# Editing a helical minibinder against a YdhG-like protein

The binder covers a patch of strands and surrounding loops on a YdhG-like domain-containing protein from the Terrabacteria group. The surface mixes aromatic and polar side chains with glycine-containing loops and several positive charges.

Target sequence: MATSNIDDYIAAQAESLQPVLQKIRQTIRAAAPDATEKISYGMPTFWQGTNLIHFAAFKNHIGIYPGGRAPAVFADRLKNYKTSKGTIQLPFDQPIDYQLISDIVVWRLAQQTTGGYSA

Starting binder, 73 residues: DDEQEVALFQQLIADAPGFTPEQLKRFARALRRMRRRVRRRRGRRSRRLLAELSELIEEAEILITYKEEQEED

The two are predicted to dock like this:
Amino acid sequence: MATSNIDDYIAAQAESLQPVLQKIRQTIRAAAPDATEKISYGMPTFWQGTNLIHFAAFKNHIGIYPGGRAPAVFADRLKNYKTSKGTIQLPFDQPIDYQLISDIVVWRLAQQTTGGYSA
Amino acid sequence: DDEQEVALFQQLIADAPGFTPEQLKRFARALRRMRRRVRRRRGRRSRRLLAELSELIEEAEILITYKEEQEED
């Protein structure tokens, strides 16, 4: 059954992952304090006027989905991660870079307030 | 009507978790074709419609990658 909120999503994950997922959630919340939490497409999502960022747990990594421009903008900091258009994989075999997540969210919010497409 | 067509795409993406990656790729191509049309027409609401279309394209591309990652996992 699909989860309907981020609390239930995290509770359904392996117990060892739950603290990491909560810290990712709280990192995003601190960076986007006016954003609304929801589930979109089966994924934890933060929304503020548009979807800012999704995240999801996989067997060996966290998937981060901040949109198509973030991997290009942050390319220098992402050179050792697997990325594709709009997606970044953060493997569990290394400490999660919460500051990177925070910086991406802050950048995403700045895109929003200048009119995402144009300004 | 372009606004009605965008609204239909917004409704369809709500069902996208049930789509295959190939269906999502076709959906994204349709969105890109529409964005080109709206860009050429330059109507009174083009800026807003272009922003909405680009958001839909971005979400479709995220979903394609997410579903491919699920298949690999």

The binder lays its third helix across this patch, with further contact from its first helix and C-terminal tail. All structures and binding effects here are computed predictions, not measurements. Each candidate is built from the current lead, the best design so far, and compared with it. Target residues are labelled as such; all others belong to the binder.

## Candidate 1: A28->L, E55->Q, T65->S

Against the starting design, A28->L with E55->Q and T65->S is predicted to bind better. In helix 3, S65 keeps threonine's contact with target T87 and adds a hydrogen bond to target S84. Q55 only grazes target T50, to which E55 was hydrogen-bonded, and position 28 in helix 2 has no lasting contact either way. Elsewhere, E69 gains a hydrogen bond to target H61.

The new bonds may explain the gain, but no edit can be credited alone. All three carry forward.

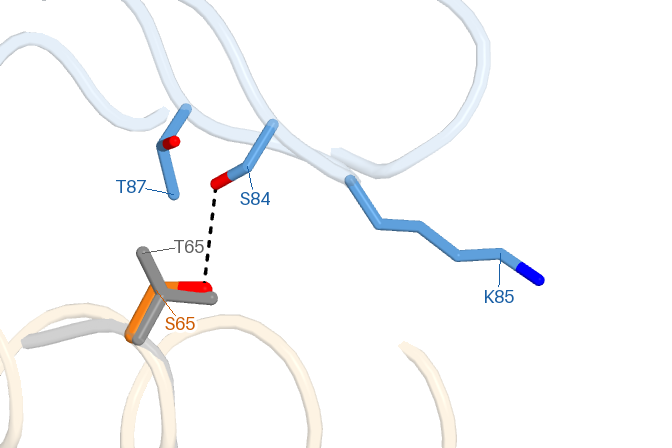
T65->S beside target S84, K85 and T87, with the old side chain gray, the new one orange and target residues blue. These views use one predicted model apiece and draw its polar contacts as dashes; the description keeps to bonds found in a majority of the models.

## Candidate 2: P21->I

The computed verdict on P21->I is neutral. Neither proline nor isoleucine makes steady contact with the target from this helix 2 position, which is consistent with the result. The current lead keeps P21.

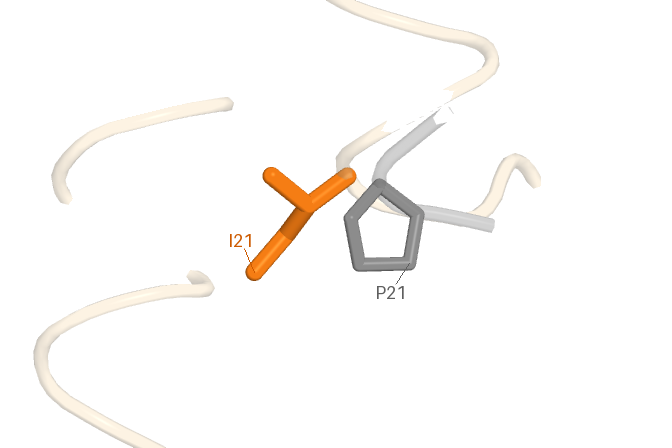
P21->I, with no target residue near enough to draw.

## Candidate 3: P17->M

The modelled interaction between the target and the P17->M variant benefits. Both residues rest against target Y41 from helix 1. Methionine is longer and more flexible, and its sulfur often sits well against aromatic rings, so it may make a closer fit with the same partner. M17 joins the current lead.

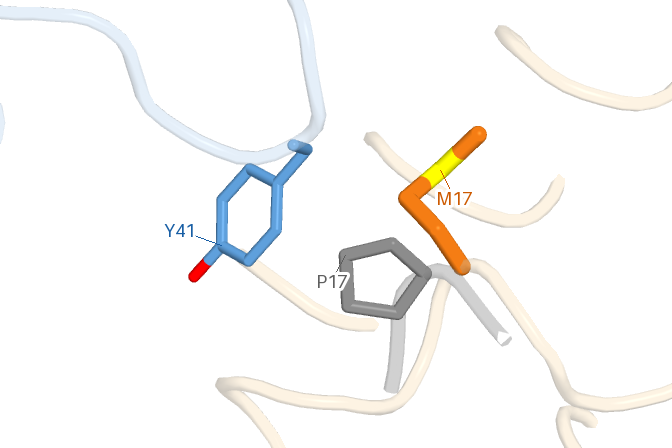
P17->M beside target Y41.

## Candidate 4: R32->D, E58->F, E61->A

Combining R32->D, E58->F and E61->A is predicted to be a large setback. In helix 3, F58 gives up a salt bridge to target R108 and lies against target G68 instead of G67. A61 still touches target K85, while D32 removes a helix 2 positive charge near that lysine. Q55 gains a hydrogen bond to target R108, but I62 loses contact with target H54, and Y66 with target Y65.

A bulky ring against the glycine loop may unseat the helix, although the edits cannot be separated. None is kept.

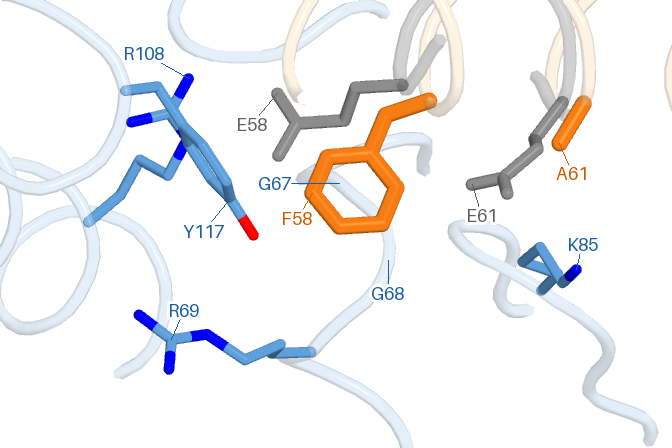
E58->F and E61->A among target residues including G67, G68, K85 and R108.

## Candidate 5: E59->L

With E59->L, predicted binding suffers. From the middle of helix 3, E59 hydrogen-bonds to target Y41, N51 and H54. Leucine retains only packing against target Y41, and Q55 also loses a hydrogen bond to target T50. New contact between Y66 and target A56 does not make up the difference. This polar site appears to need hydrogen-bond acceptors, which leucine's side chain lacks. E59 stays.

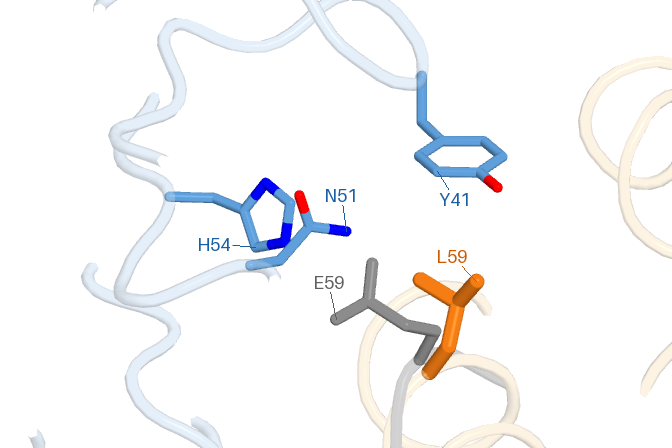
E59->L beside target Y41, N51 and H54.

## Candidate 6: L63->V, D73->Q

Following L63->V and D73->Q, the complex shows essentially unchanged predicted binding. The smaller valine still reaches target Y41 from helix 3. At the tail, Q73 keeps contact with target F58 and the hydrogen bond to the backbone of target K59, though it no longer packs against that lysine. S65 loses its bond to target S84. The main contacts survive, which may explain the tolerance. Neither edit is adopted here.

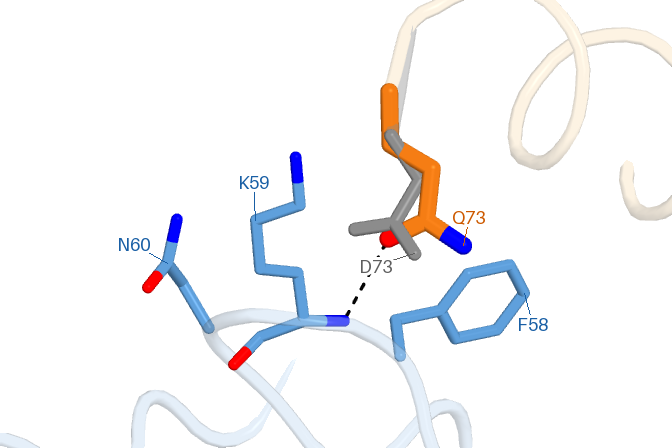
D73->Q beside target F58, K59 and N60.

## Candidate 7: E58->S, L63->V

Against the current lead, E58->S with L63->V is computed to bind better. Serine forfeits the salt bridge to target R108, but stays against target G67 and hydrogen-bonds to the backbone of target G68. Q55 now nestles against target T50 and bonds to target R108 and the backbone of target N51. V63 maintains contact with target Y41.

A small polar residue may let the helix settle against the glycine loop. Serine is the likelier contributor, since valine brought no gain in candidate 6, but neither is tested alone. Both carry forward.

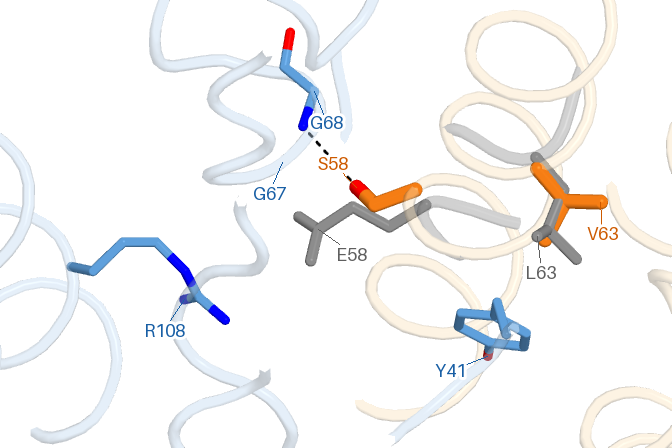
E58->S and L63->V with target Y41, G67, G68 and R108.

## Candidate 8: R35->I, S58->I

For R35->I with S58->I, the predicted verdict is a loss. I58 still touches target G67 but has no hydroxyl for the backbone of target G68. Q55 loses its packing against target T50 and its bonds to target N51 and R108. In helix 2, I35 drops arginine's faint contact with target S118 and A119.

As in candidate 4, hydrophobic bulk at 58 looks unfavorable, though the accompanying edit may contribute. The current lead stands.

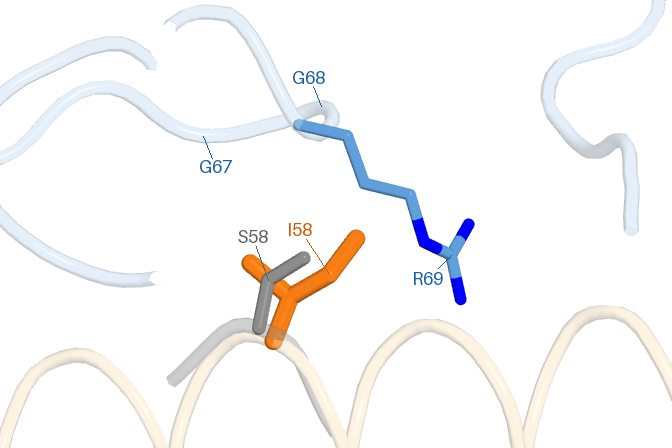
S58->I beside target G67, G68 and R69.

## Candidate 9: D2->A, E69->N, D73->Q

The target's interaction with the D2->A, E69->N and D73->Q variant is expected to suffer. Near the end of helix 3, E69 hydrogen-bonds to target H61, Y65 and Q89 and lies against target F58. The shorter asparagine reaches only target F58 and H61. Q73 preserves the tail's contacts, and position 2 has no steady contact before or after, so lost reach at 69 is the most plausible cause. The edits are dropped.

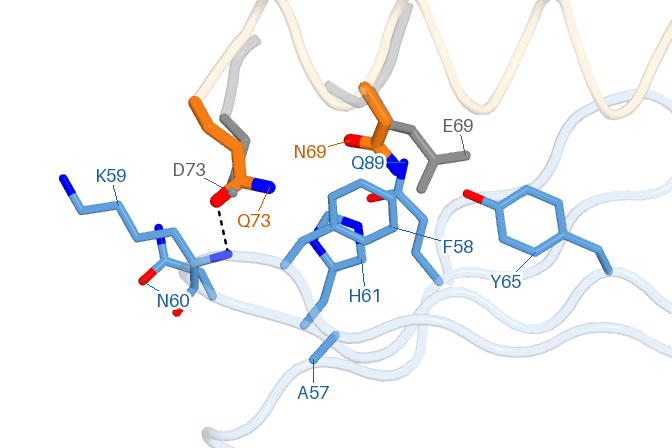
E69->N and D73->Q near target F58, K59, H61, Y65 and Q89.

## Candidate 10: E61->K, D73->N

E61->K with D73->N is a predicted setback. E61 lies against target K85, whereas K61 does not, perhaps because the two lysines repel. N73 holds on to target F58 but loses both packing and the backbone hydrogen bond at target K59. S65 also loses its bond to target S84, and E69 its packing against target Y65. R32 is no longer near target K85, but that relief is apparently insufficient. Either edit could be responsible, and neither is kept.

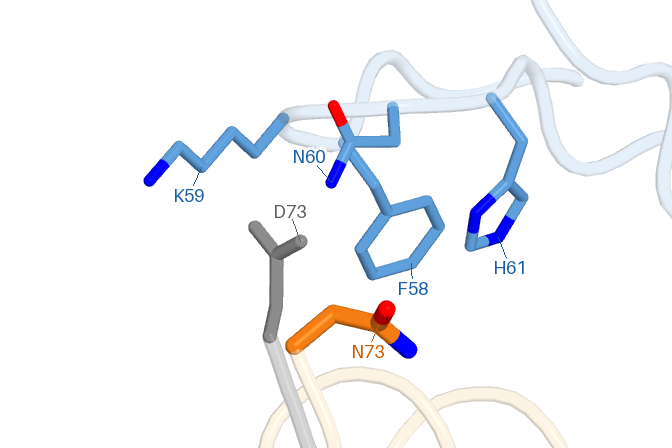
D73->N beside target F58, K59, N60 and H61.

## Candidate 11: R32->W, D73->Y

In the case of R32->W with D73->Y, modelled binding suffers. W32 removes the like charge near target K85 and makes no lasting contact of its own. Y73 lies against target F58 and H61 but lets go of target K59, including its backbone. Aromatic packing may be a poor exchange for that hydrogen bond, though an effect of tryptophan cannot be excluded. The current lead is unchanged.

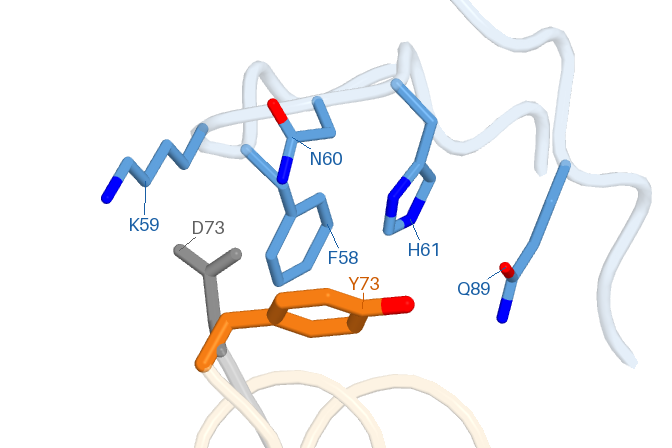
D73->Y near target F58, K59 and H61.

## Candidate 12: Y66->V

Following Y66->V, computed binding is about the same. Valine keeps this helix 3 position against target M43 and Y65, while losing tyrosine's contact with target F58. A modest hydrophobic side chain seems sufficient here, without a ring or hydroxyl. With no gain, the current lead retains Y66.

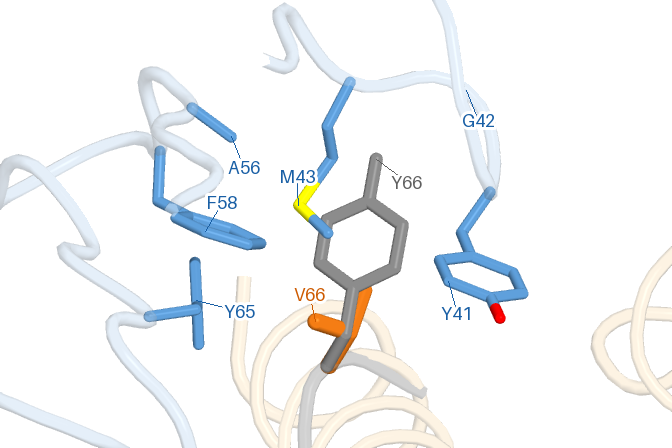
Y66->V near target M43, F58 and Y65.

## Candidate 13: S65->R, E69->S

Relative to the current lead, S65->R with E69->S is predicted to bind worse. R65 reproduces serine's hydrogen bond to target S84 and contact with target T87. S69 touches only target F58, leaving the bonds to target H61, Y65 and Q89 unmade. This echoes candidate 9 and suggests that short side chains cannot span the site, although arginine may carry its own cost. Both edits are set aside.

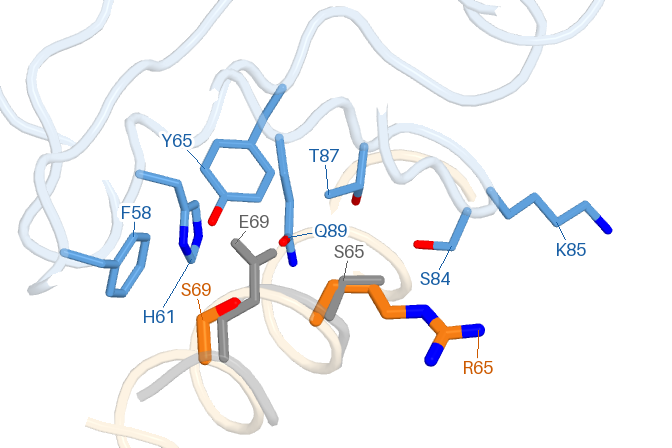
E69->S and S65->R near target F58, H61, Y65, S84, T87 and Q89.

## Candidate 14: R32->I, S54->M

The modelled verdict on R32->I with S54->M is neutral. I32 removes the positive charge near target K85. In helix 3, M54 exchanges serine's packing and backbone hydrogen bond at target S118 for contact with the aromatic target Y117. These effects may each be small, or they may cancel. Neither edit carries forward.

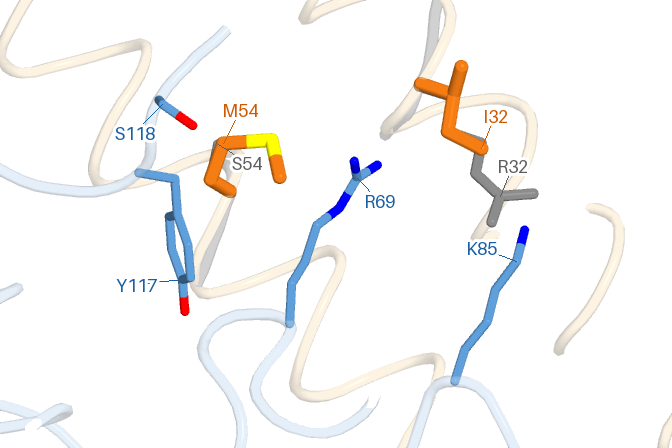
S54->M and R32->I with target R69, K85, Y117 and S118.

## Candidate 15: E61->M, Y66->K

The predicted interaction between the target and the E61->M, Y66->K variant suffers. M61 stays against target K85 but cannot complement its charge. K66 touches target M43 and F58 and bonds to the backbone of target Y41, while losing target Y65. Elsewhere, E69 gains packing against target H61, and R32 is no longer close to target K85.

The contacts alone do not clearly explain the loss. Placing a charge in a hydrophobic patch could cost binding, as could removing the acid at 61. The current lead stands.

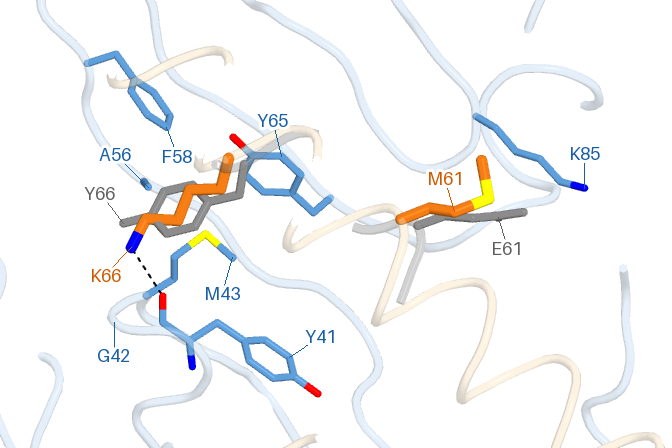
Y66->K and E61->M near target Y41, M43, F58, Y65 and K85.

## Candidate 16: R32->M, R35->Y, E59->R

Together, R32->M, R35->Y and E59->R are expected to be a setback. R59 merely brushes target Y41, and glutamate's hydrogen bonds to target Y41, N51 and H54 disappear. Q55 also loses its hold on target T50 and N51. Neither M32 nor Y35 makes steady contact.

Arginine's side chain donates hydrogen bonds where glutamate accepts them, so the result fits candidate 5, though the helix 2 edits may share the cost. None is retained.

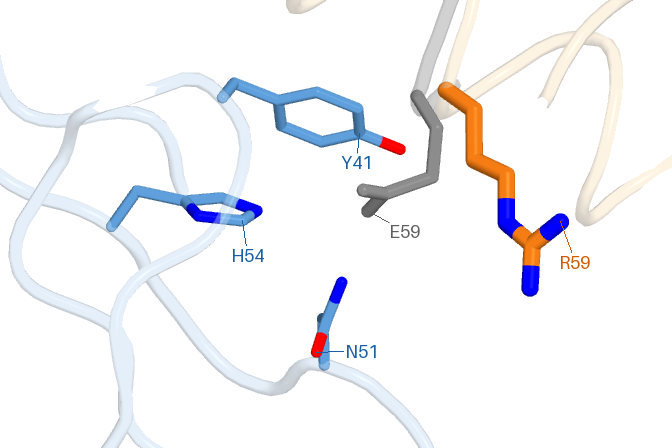
E59->R beside target Y41, N51 and H54.

## Candidate 17: Y66->V, E72->W

With Y66->V and E72->W, predicted binding suffers greatly. V66 again touches target M43 and Y65 but not target F58. At the end of helix 3, W72 loses glutamate's salt bridge to target K82 and finds no replacement. Because Y66->V alone is neutral on this same lead, the loss points to E72->W, at least alongside valine, and plausibly to the missing charge pair. Both edits are dropped.

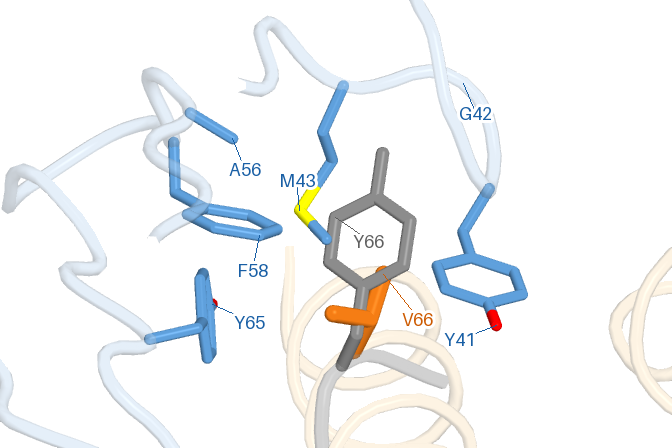
Y66->V among target residues including M43, F58 and Y65.

## Candidate 18: V63->F

Following V63->F, the complex shows severely impaired predicted binding. Phenylalanine still contacts target Y41, but Y66 loses its packing against target Y65. Leucine and valine are both accommodated at 63, so the larger, rigid ring may crowd the interface and displace the next helical turn. That is an inference, as the contact change is small for so large a loss. V63 stays.

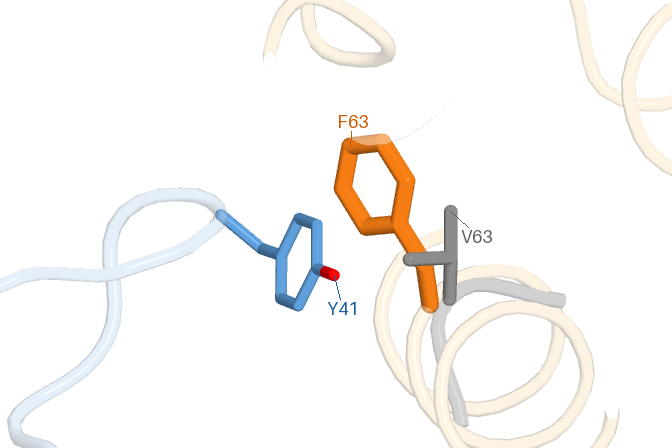
V63->F beside target Y41.

## The resulting design

The best design overall is candidate 7, which carries P17->M, A28->L, E55->Q, E58->S, L63->V and T65->S. It is predicted to bind far better than the start, and its interface is modelled with confidence.

Final binder sequence: DDEQEVALFQQLIADAMGFTPEQLKRFLRALRRMRRRVRRRRGRRSRRLLAELSQLISEAEIVISYKEEQEED

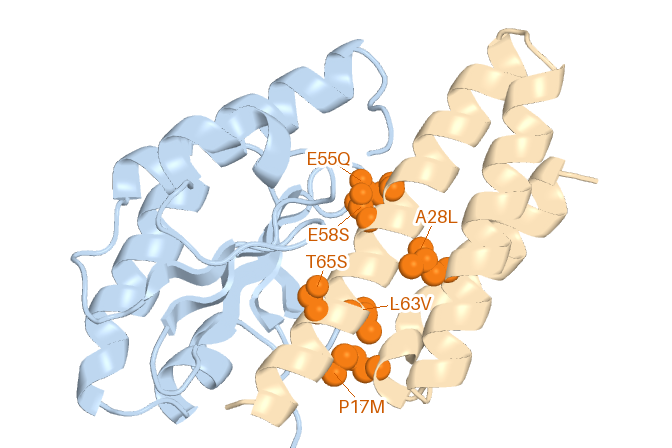
The whole final complex, with the target pale blue, the binder pale orange and side chains that differ from the start as orange spheres.

## What this target wants from a binder

The predictions favor a helix anchored by glutamates: E59 for target Y41, N51 and H54, E69 for target H61, Y65 and Q89, and E72 for target K82. The evidence is most direct for E59. Around these anchors, they favor designs with neutral polar residues: S58 against the glycine loop, S65 beside target S84, and Q55 reaching target T50, N51 and R108, although each arrived with other edits.

Hydrophobic contacts complete the modelled interface. I13, M17 and a modest aliphatic residue at 63 gather around target Y41, while I62 covers target H54, Y65 and G86. Tyrosine or valine serves at 66. Aspartate or glutamine at 73 preserves the bond to the backbone of target K59, and E61 suits the neighboring target K85.

The predictions disfavor leucine at 59 and, strongly, phenylalanine at 63. Combined edits also argue against tryptophan at 72 and, less directly, against hydrophobic bulk at 58, short residues at 69, and positive charges at 59, 61 or 66.